The target is a VapC family toxin of a type II toxin-antitoxin system, from a Euryarchaeota archaeon.

Target sequence: MKTFDSWAWIEYLKGSKAGAIVRAMVESDEVLSTPAVCLAEIKGKYLSEGRDPEDPLRFVKSRTSIIDVDAGVAEEAADLKFDHGLHMVDALVLACARTLAADLVTGDRHFRGIDGVVMLES

Starting minibinder sequence: NSSSLIELMEKLLPALNEAQRKIRQQARSSSSPEEVKKLAKAIRKARREFYREIYRYLQFEDSSDSESQ

The predicted pose of the binder on its target:
């Protein structure tokens, strides 16, 4: 089981070299999840560029299970932020992956060296 | 049009994924009929082609984004 952050999704949507690695997982039978906060980041990227975010978001929601940020996730994110020096959004993303015992797939270097993270290279 | 592909994806992809799951389990048996194994291959190919078309449709090209990695 894998959890994708917004970095992984944006690379997939851009069709980059890192995105091709993400594509292989998207097209596999792998059980995939996406933290709900990452939908906001994907939408924000599209809106900032004057692009319509509807179809990409519909695909992400169709292919993956969306992980909500509940009180337990929020409290765990605080511990992860403190322990790893993460920004709050990154800590929420990691906490969501941890609730499923899933590996987080990302190329965001802030996650480098953290257990349960599959680092993609740009 | 491009919205039509995503509407089809939402309606058809769950059924296609379910069909692949079911036929793959049956095709794994060494005693399964050859027709079941052939159908499993056909479903896997159709699913991959559907994902390929979705991927092509969803790609965006932005030179500033390609350099942010």
């Amino acid at each position: 089981m894998k959890t994708f952050d917004s970095w992984a999704w944006i690379e997939y949507l851009k069709g980059s070299k890192a995105g091709a690695i993400v594509r292989a997982m998207v097209e596999s039978d792998e059980v995939l999840s996406t933290p709900a906060v990452c939908l906001a980041e994907i939408k924000g990227k599209y809106l900032s560029e004057g692009r319509d975010p509807e179809d990409p978001l519909r695909f992400v929601k169709s292919r993956t299970s969306i992980i909500d940020v509940d009180a337990g996730v929020a409290e765990e994110a605080a511990d992860l932020k403190f322990d790893h020096g993460l920004h709050m959004v990154d800590a929420l993303v990691l906490a969501c992956a941890r609730t499923l015992a899933a590996d987080l797939v990302t190329g965001d270097r802030h996650f480098r060296g953290i257990d349960g993270v599959v680092m993609l290279e740009s | 049009n491009s919205s039509s592909l995503i509407e089809l994806m939402e309606k058809l992809l769950p059924a296609l994924n379910e069909a692949q799951r079911k036929i793959r389990q049956q095709a794994r048996s060494s005693s399964s009929p050859e027709e079941v194994k052939k159908l499993a291959k056909a479903i896997r190919k159709a699913r991959r082609e559907f994902y390929r078309e979705i991927y092509r449709y969803l790609q965006f090209e932005d030179s500033s984004d390609s350099e942010s990695q």

All structures and binding effects described here are computed rather than measured.

## Variant 1: Tyr51Ile

Tyr51, in the binder's second helix, lies against the target's Val26, Glu27, Phe59 and Arg63, and hydrogen-bonds to that arginine. The Tyr51Ile variant is predicted to bind more tightly than the starting design and becomes the current lead.

Isoleucine keeps only the Val26 and Glu27 contacts. However, binder Arg52 gains a salt bridge to target Glu27, and binder Tyr55 a hydrogen bond to the backbone of target Tyr12. The smaller side chain may let the helix settle more favorably.

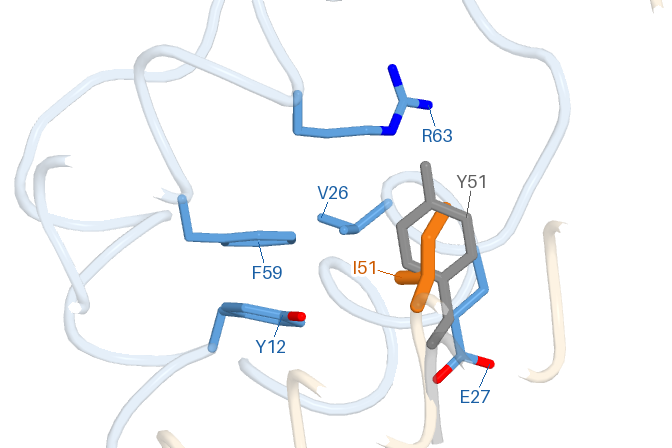
Tyr51Ile with target Val26, Glu27, Phe59 and Arg63, showing the old side chain in gray, the new in orange and target residues in blue. In every panel, a dashed line is a polar contact in that particular model; the description keeps to bonds found in a majority of the models.

## Variant 2: Glu61Val

Glu61, in the binder's tail, has no stable target contact in the current lead. With Glu61Val, the lead is predicted to be matched as a binder, and it stays in place.

Valine finds no partner either, which probably explains why removing the charge matters little.

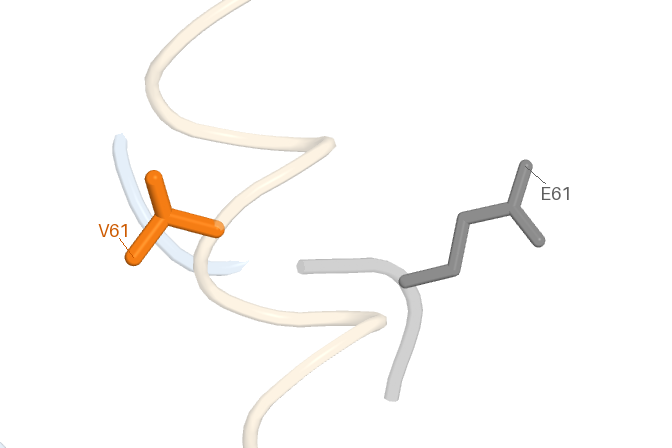
Glu61Val, with the old binder overlaid on the new pose and no target residue close enough to draw.

## Variant 3: Arg52Glu, Tyr55Val, Asp62Glu

Binder Arg52 pairs with target Glu27, Tyr55 rests against target Tyr12 and Arg23, and tail residue Asp62 pairs with target Lys14. Judged against the current lead, this variant's predicted hold is far looser.

Glu52 puts a negative charge beside target Glu27. Val55 touches target Tyr12, Arg23 and Phe59 but loses the backbone hydrogen bond, while Glu62 switches to target Arg51. Repulsion and the lost ring are plausible causes, though neither is isolated.

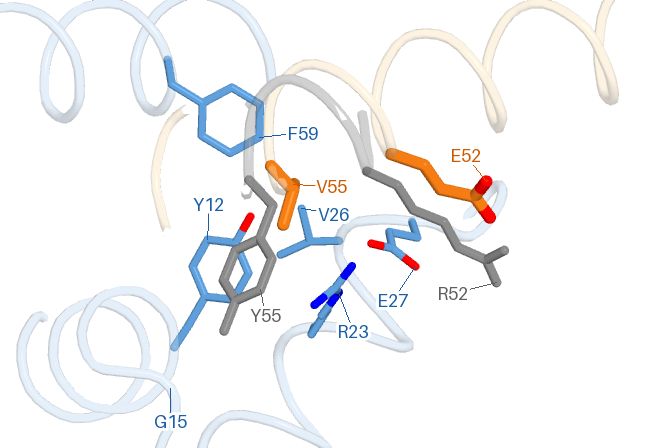
Tyr55Val and Arg52Glu with target Tyr12, Arg23, Glu27 and Phe59.

## Variant 4: Ile6Phe, Glu7Ser, Tyr55Asp

In the binder's first helix, Ile6 contacts target Asp55 and Arg58, and Glu7 grazes Arg58. Binder Tyr55 covers target Tyr12 and Arg23. Introduced together, these replacements severely compromise predicted affinity.

Phe6 loses the Arg58 contact, and Ser7 remains marginal. Binder Asp55 hydrogen-bonds to target Tyr12 and forms a salt bridge with Arg23. Such polar bonds may be poor compensation for aromatic packing, although the other replacements could share the blame.

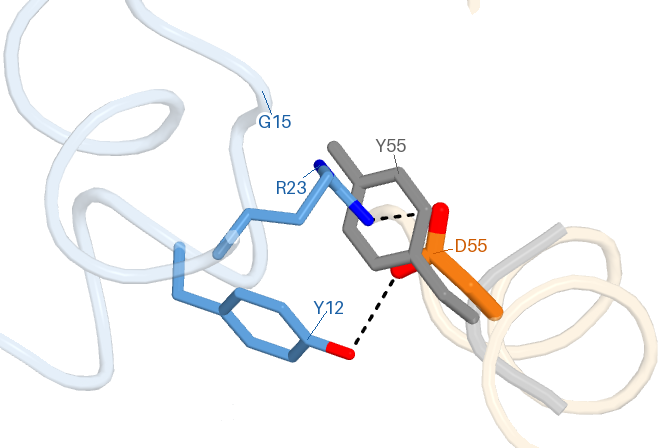
Tyr55Asp with target Tyr12, Gly15 and Arg23.

## Variant 5: Leu13Asp

The binder's Leu13, in the first helix, sits against target Ser62 and Arg63. The Leu13Asp variant is predicted to bind far less tightly than the current lead.

Aspartate only brushes Ser62 and makes no salt bridge with Arg63, while binder Met9 and Glu10 lose packing against target Arg58. The site appears to need nonpolar bulk, and an unpaired charge is costly to shield from water.

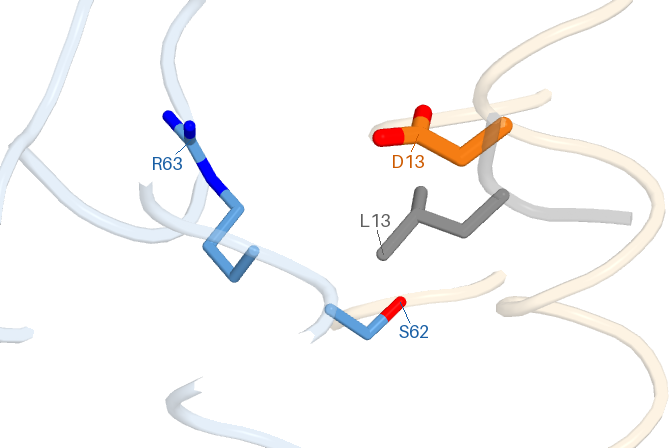
Leu13Asp with target Ser62 and Arg63.

## Variant 6: Phe60Tyr

Binder Phe60, just beyond the second helix, nestles among target Leu13, Lys14, Tyr46 and Arg51, with a backbone hydrogen bond to that leucine. If Phe60Tyr is made, the variant is expected to match the current lead, so the lead is kept.

Tyrosine preserves all these contacts. The ring probably does the work, and the added hydroxyl is simply accommodated.

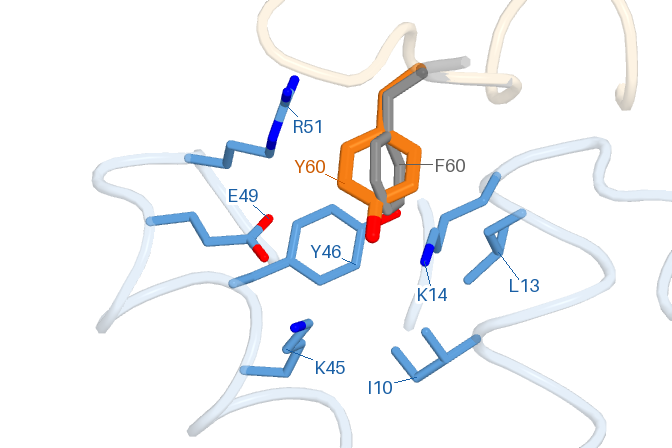
Phe60Tyr with target Leu13, Lys14, Tyr46 and Arg51.

## Variant 7: Glu7Val, Leu13Val, Glu67Leu

Binder Glu7 and tail residue Glu67 only skim target Arg58 and Glu49, respectively, while binder Leu13 meets target Ser62 and Arg63. Compared with the current lead, the variant's modelled grip is much weaker.

Val7 makes no lasting contact, Val13 keeps leucine's partners, and Leu67 reaches target Glu49 and Lys45. Binder Met9 loses target Ser62. These contacts hardly explain so large a drop; valine's poorer helix-forming tendency may contribute.

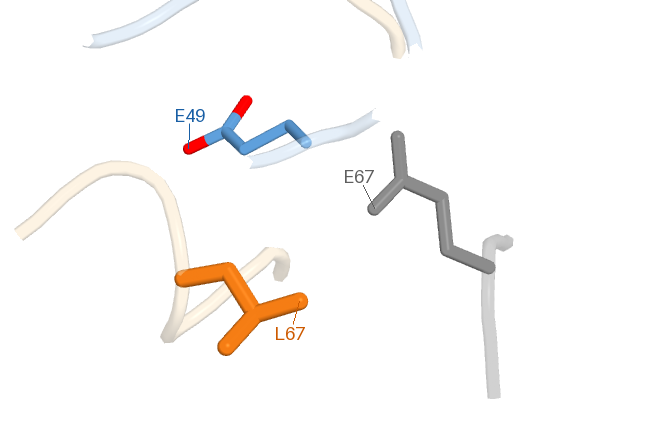
Glu67Leu with target Glu49, the old binder overlaid on the new pose.

## Variant 8: Arg52Gln

Arg52, in the binder's second helix, lies along target Glu27 and forms a salt bridge with it. Arg52Gln conserves predicted affinity and is not carried forward.

Glutamine keeps the packing and substitutes a hydrogen bond, suggesting that a positive charge is dispensable here.

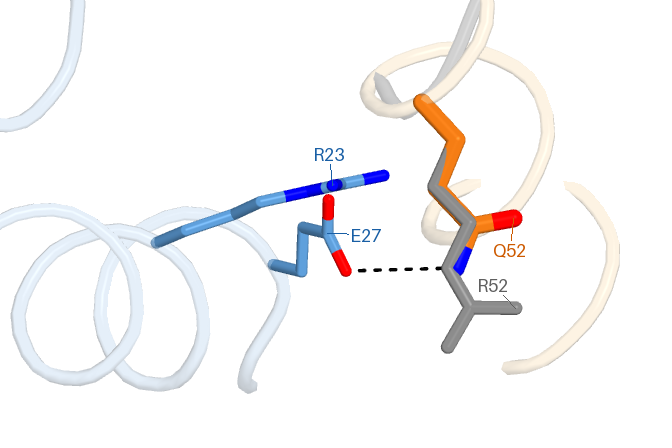
Arg52Gln with target Arg23 and Glu27.

## Variant 9: Met9Leu, Arg47Leu, Ile51Ala

Binder Met9 contacts target Arg58, Phe59 and Ser62. Binder Arg47 bonds to target Asp29 and the Ser28 backbone, and Ile51 rests on target Val26 and Glu27. This variant is predicted to bind far less tightly than the current lead.

No reliable pose emerges, so new contacts cannot be assigned. Disturbing packing in both helices while removing a polar anchor may be too much at once.

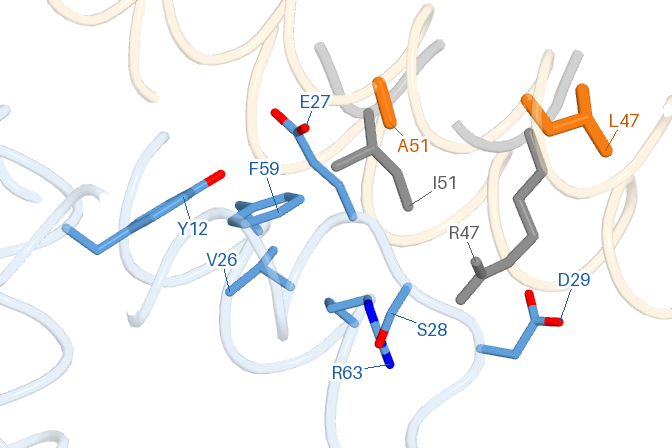
Arg47Leu and Ile51Ala overlaid on the earlier design's pose, with target Val26, Glu27, Ser28 and Asp29.

## Variant 10: Ile54Phe

Ile54, in the binder's second helix, leans on target Phe59. If Ile54Phe goes ahead, the current lead is predicted to remain the better binder.

The new ring still meets Phe59, but binder Met9 loses target Arg58 and binder Leu58 loses target Pro56. The extra bulk seems to displace its neighbors without reaching any new partner.

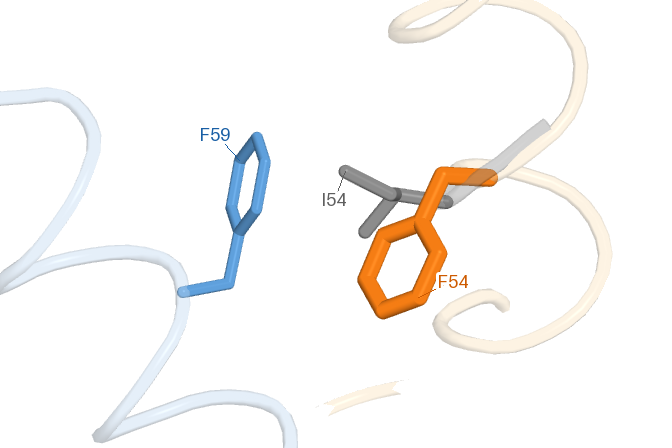
Ile54Phe with target Phe59.

## Variant 11: Glu67Asp

Glu67, near the end of the binder's tail, makes only glancing contact with target Glu49. The Glu67Asp variant's predicted hold is neither firmer nor looser than that of the current lead, which stands.

The shorter aspartate has no persistent contact, consistent with a peripheral position.

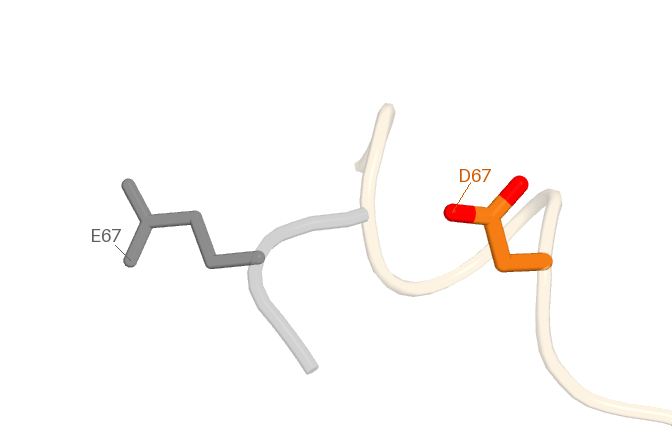
Glu67Asp, with the old binder overlaid on the new pose and no target residue close enough to draw.

## Variant 12: Ile54Phe, Asp62Glu, Glu67Leu

Binder Ile54 touches target Phe59, Asp62 pairs with target Lys14, and Glu67 grazes target Glu49. Together, these replacements compromise predicted affinity.

Glu62 pairs with both target Lys14 and Lys45, though it lies near the like-charged Glu49, and Leu67 has no stable partner. The packing losses seen with Ile54Phe alone recur, so that replacement probably suffices to explain the decline.

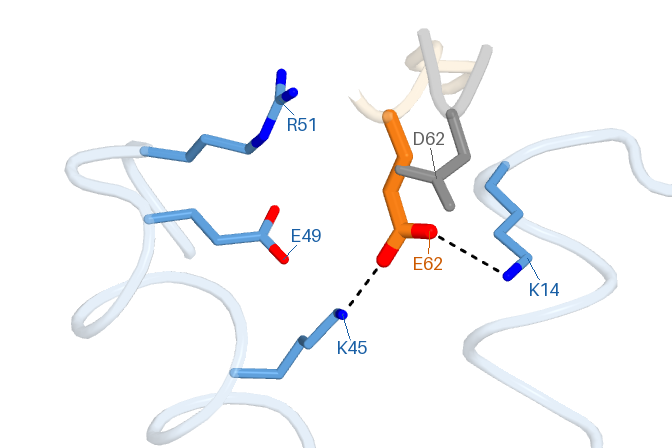
Asp62Glu with target Lys14, Lys45, Glu49 and Arg51.

## Variant 13: Ala27Ile, Arg52Ala, Tyr55Trp

Binder Ala27, in the first helix, has no regular target contact. Arg52 pairs with target Glu27, while Tyr55 lies against target Tyr12 and Arg23. The variant is predicted to bind more tightly than the current lead and takes its place, carrying all three replacements forward.

Ile27 stays off the interface, and Ala52 gives up the salt bridge. Trp55 keeps tyrosine's partners and the hydrogen bond to the Tyr12 backbone, while binder Ile51 gains target Phe59. Tryptophan's broader ring may cover Tyr12 and Arg23 better, but its contribution is not isolated.

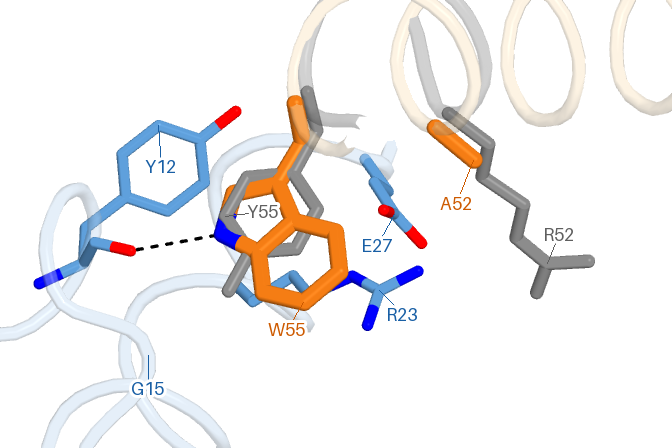
Tyr55Trp and Arg52Ala with target Tyr12, Arg23 and Glu27.

## Variant 14: Pro14Asp, Pro33Val, Arg44Leu

Binder Pro14 and Pro33, one in each helix, do not consistently touch the target, whereas Arg44 lies against target Asp29. With these replacements, the current lead is expected to be by far the better binder.

Asp14 and Val33 find no partners, and Leu44 scarcely reaches Asp29. Binder Gln20 also loses its hydrogen bond to Asp29, and first-helix packing against target Phe59 and Ser62 erodes. Weaker support around Asp29, or a fold altered by removing prolines, could be responsible.

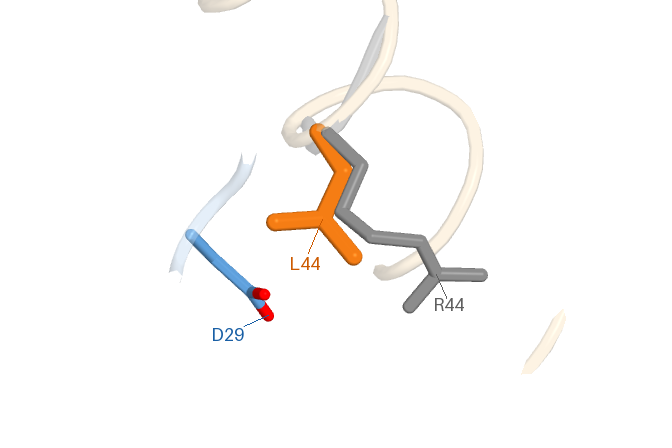
Arg44Leu with target Asp29.

## Variant 15: Leu58Phe

Leu58, at the end of the binder's second helix, fits among target Leu13, Asp55, Pro56 and Phe59. Judged against the current lead, the Leu58Phe variant's predicted hold is looser.

Phenylalanine keeps the same partners, but binder Phe60 loses its backbone bond to target Leu13 and its packing with Lys14 and Tyr46. The larger ring apparently disturbs the start of the tail, and new polar bonds from binder Gln59 and Asp62 do not compensate.

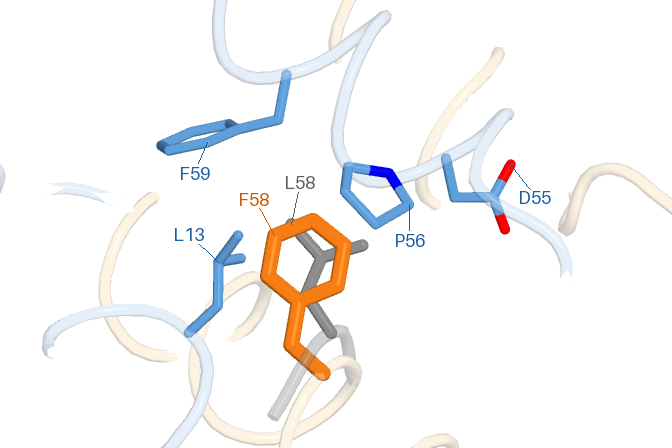
Leu58Phe with target Leu13, Asp55, Pro56 and Phe59.

## Variant 16: Glu10Leu, Gln20Glu, Leu58Phe

In the binder's first helix, Glu10 forms a salt bridge with target Arg58, and Gln20 hydrogen-bonds to target Asp29. Binder Leu58 fills the site beside target Pro56 and Phe59. The combination sharply lowers predicted affinity.

Leu10 moves to target Asp55 and Phe59, Glu20 loses Asp29, and Phe58 retains leucine's partners. The drop exceeds that of Leu58Phe alone, plausibly because polar anchors are lost and Glu20 carries the same charge as Asp29.

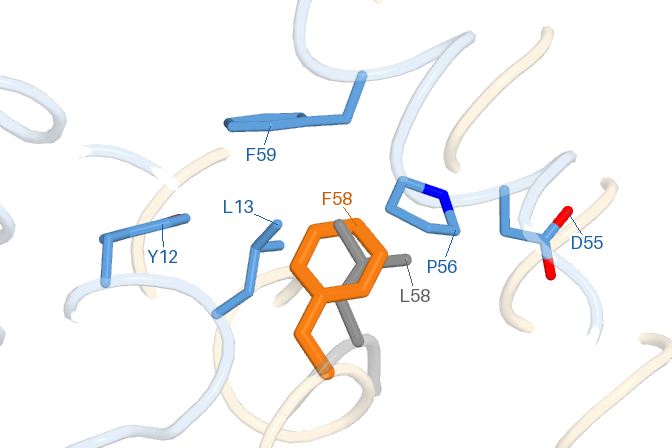
Leu58Phe with target Tyr12, Leu13, Asp55, Pro56 and Phe59.

## Variant 17: Glu10Leu, Pro14Asp, Leu58Phe

Binder Glu10 pairs with target Arg58, Pro14 has no settled contact, and Leu58 sits among target Leu13, Asp55, Pro56 and Phe59. This variant is predicted to bind less tightly than the current lead.

The pose shifts. Leu10 meets target Asp55, Arg58 and Phe59, and Phe58 keeps leucine's contacts. Asp14 takes over the Arg58 salt bridge and hydrogen-bonds to target Ser62. The loss is milder than in variant 16, perhaps because of these bonds or because binder Gln20 is retained.

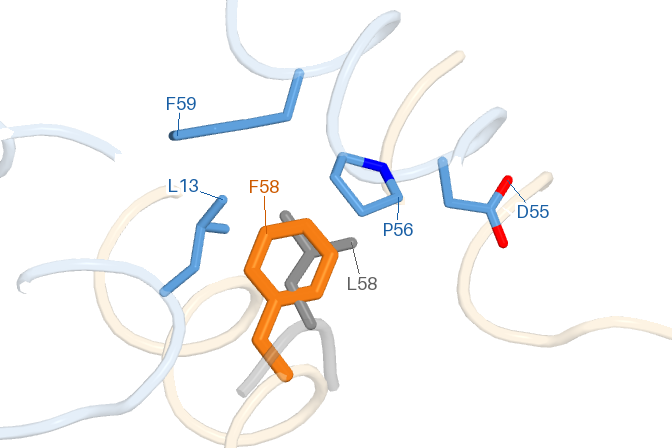
Leu58Phe with target Leu13, Asp55, Pro56 and Phe59.

## Variant 18: Gln20Tyr, Arg44Tyr, Trp55Leu

Binder Gln20 and Arg44 both contact target Asp29, while Trp55 covers target Tyr12 and Arg23. If these replacements go ahead, the current lead is predicted to be much the stronger binder.

The variant yields no dependable pose. Tyrosines may crowd Asp29, and leucine lacks tryptophan's ring and hydrogen-bond donor, but these effects cannot be separated.

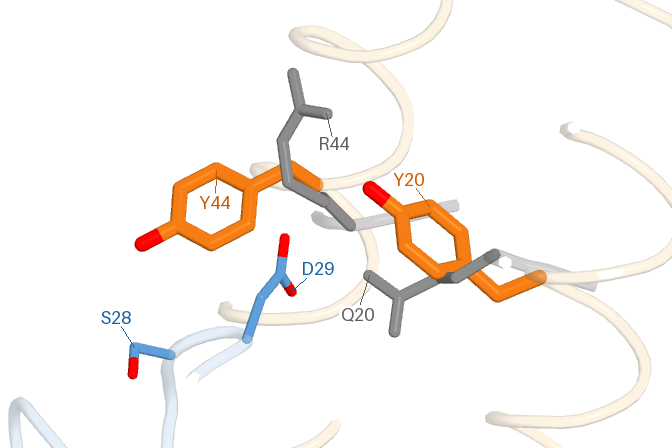
Arg44Tyr and Gln20Tyr overlaid on the earlier design's pose, with target Ser28 and Asp29.

## Variant 19: Glu10Leu

Binder Glu10 lies alongside target Arg58, joined to it by a salt bridge. The Glu10Leu variant's modelled hold is looser than the current lead's.

Leucine instead touches target Asp55 and Phe59. Binder Ile6 loses target Arg58, and Met9 loses target Phe59 and Ser62, as in both combinations containing this replacement. The charge pair likely keeps the first helix aligned.

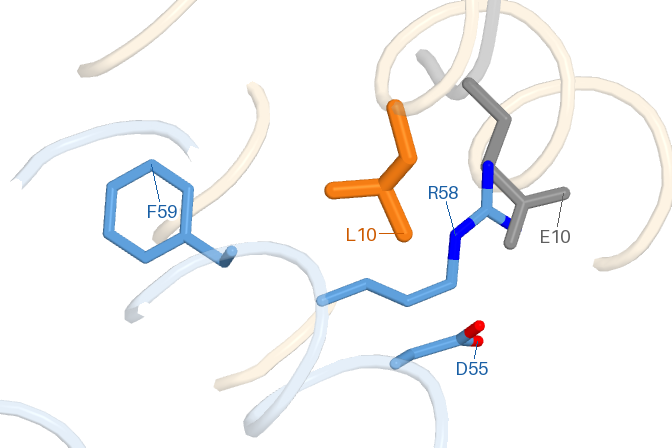
Glu10Leu with target Asp55, Arg58 and Phe59, the old binder overlaid on the new pose.

## What the predictions favor

The best design is variant 13, carrying Ala27Ile, Tyr51Ile, Arg52Ala and Tyr55Trp. It is predicted to bind far better than the starting design, with a confidently modelled interface.

Final sequence: NSSSLIELMEKLLPALNEAQRKIRQQIRSSSSPEEVKKLAKAIRKARREFIAEIWRYLQFEDSSDSESQ

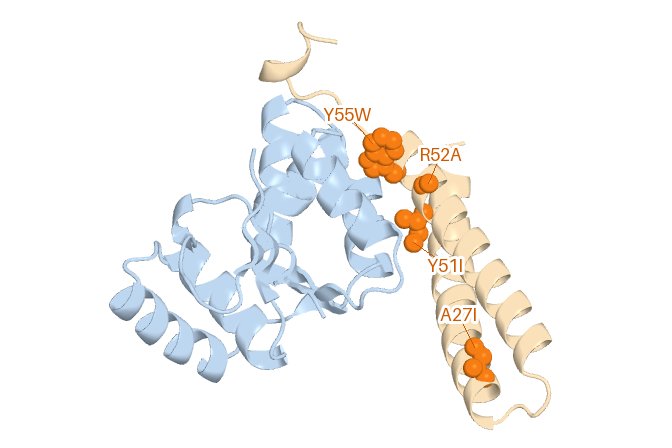
The final complex, with the target pale blue, the binder pale orange and side chains that differ from the start as orange spheres.

The predictions favor nonpolar side chains of moderate size on and around target Phe59: binder Met9, Leu13, Ile51, Ile54 and Leu58. Aromatic rings suit binder position 55, over target Tyr12 and Arg23, and position 60, where phenylalanine and tyrosine serve about equally.

Polar anchors border this core. Binder Glu10 pairs with target Arg58, and binder Gln20, Arg24, Arg44 and Arg47 gather around target Asp29, although the evidence for keeping that cluster comes only from combined replacements. Binder position 52 needs no positive charge, and tail positions 61 and 67 tolerate the single replacements tried.

In the binder, the predictions argue against phenylalanine at 54 or 58, aspartate at 13 and leucine at 10. More tentatively, they disfavor losing the ring at 55 or placing acidic side chains beside target Glu27 and Asp29.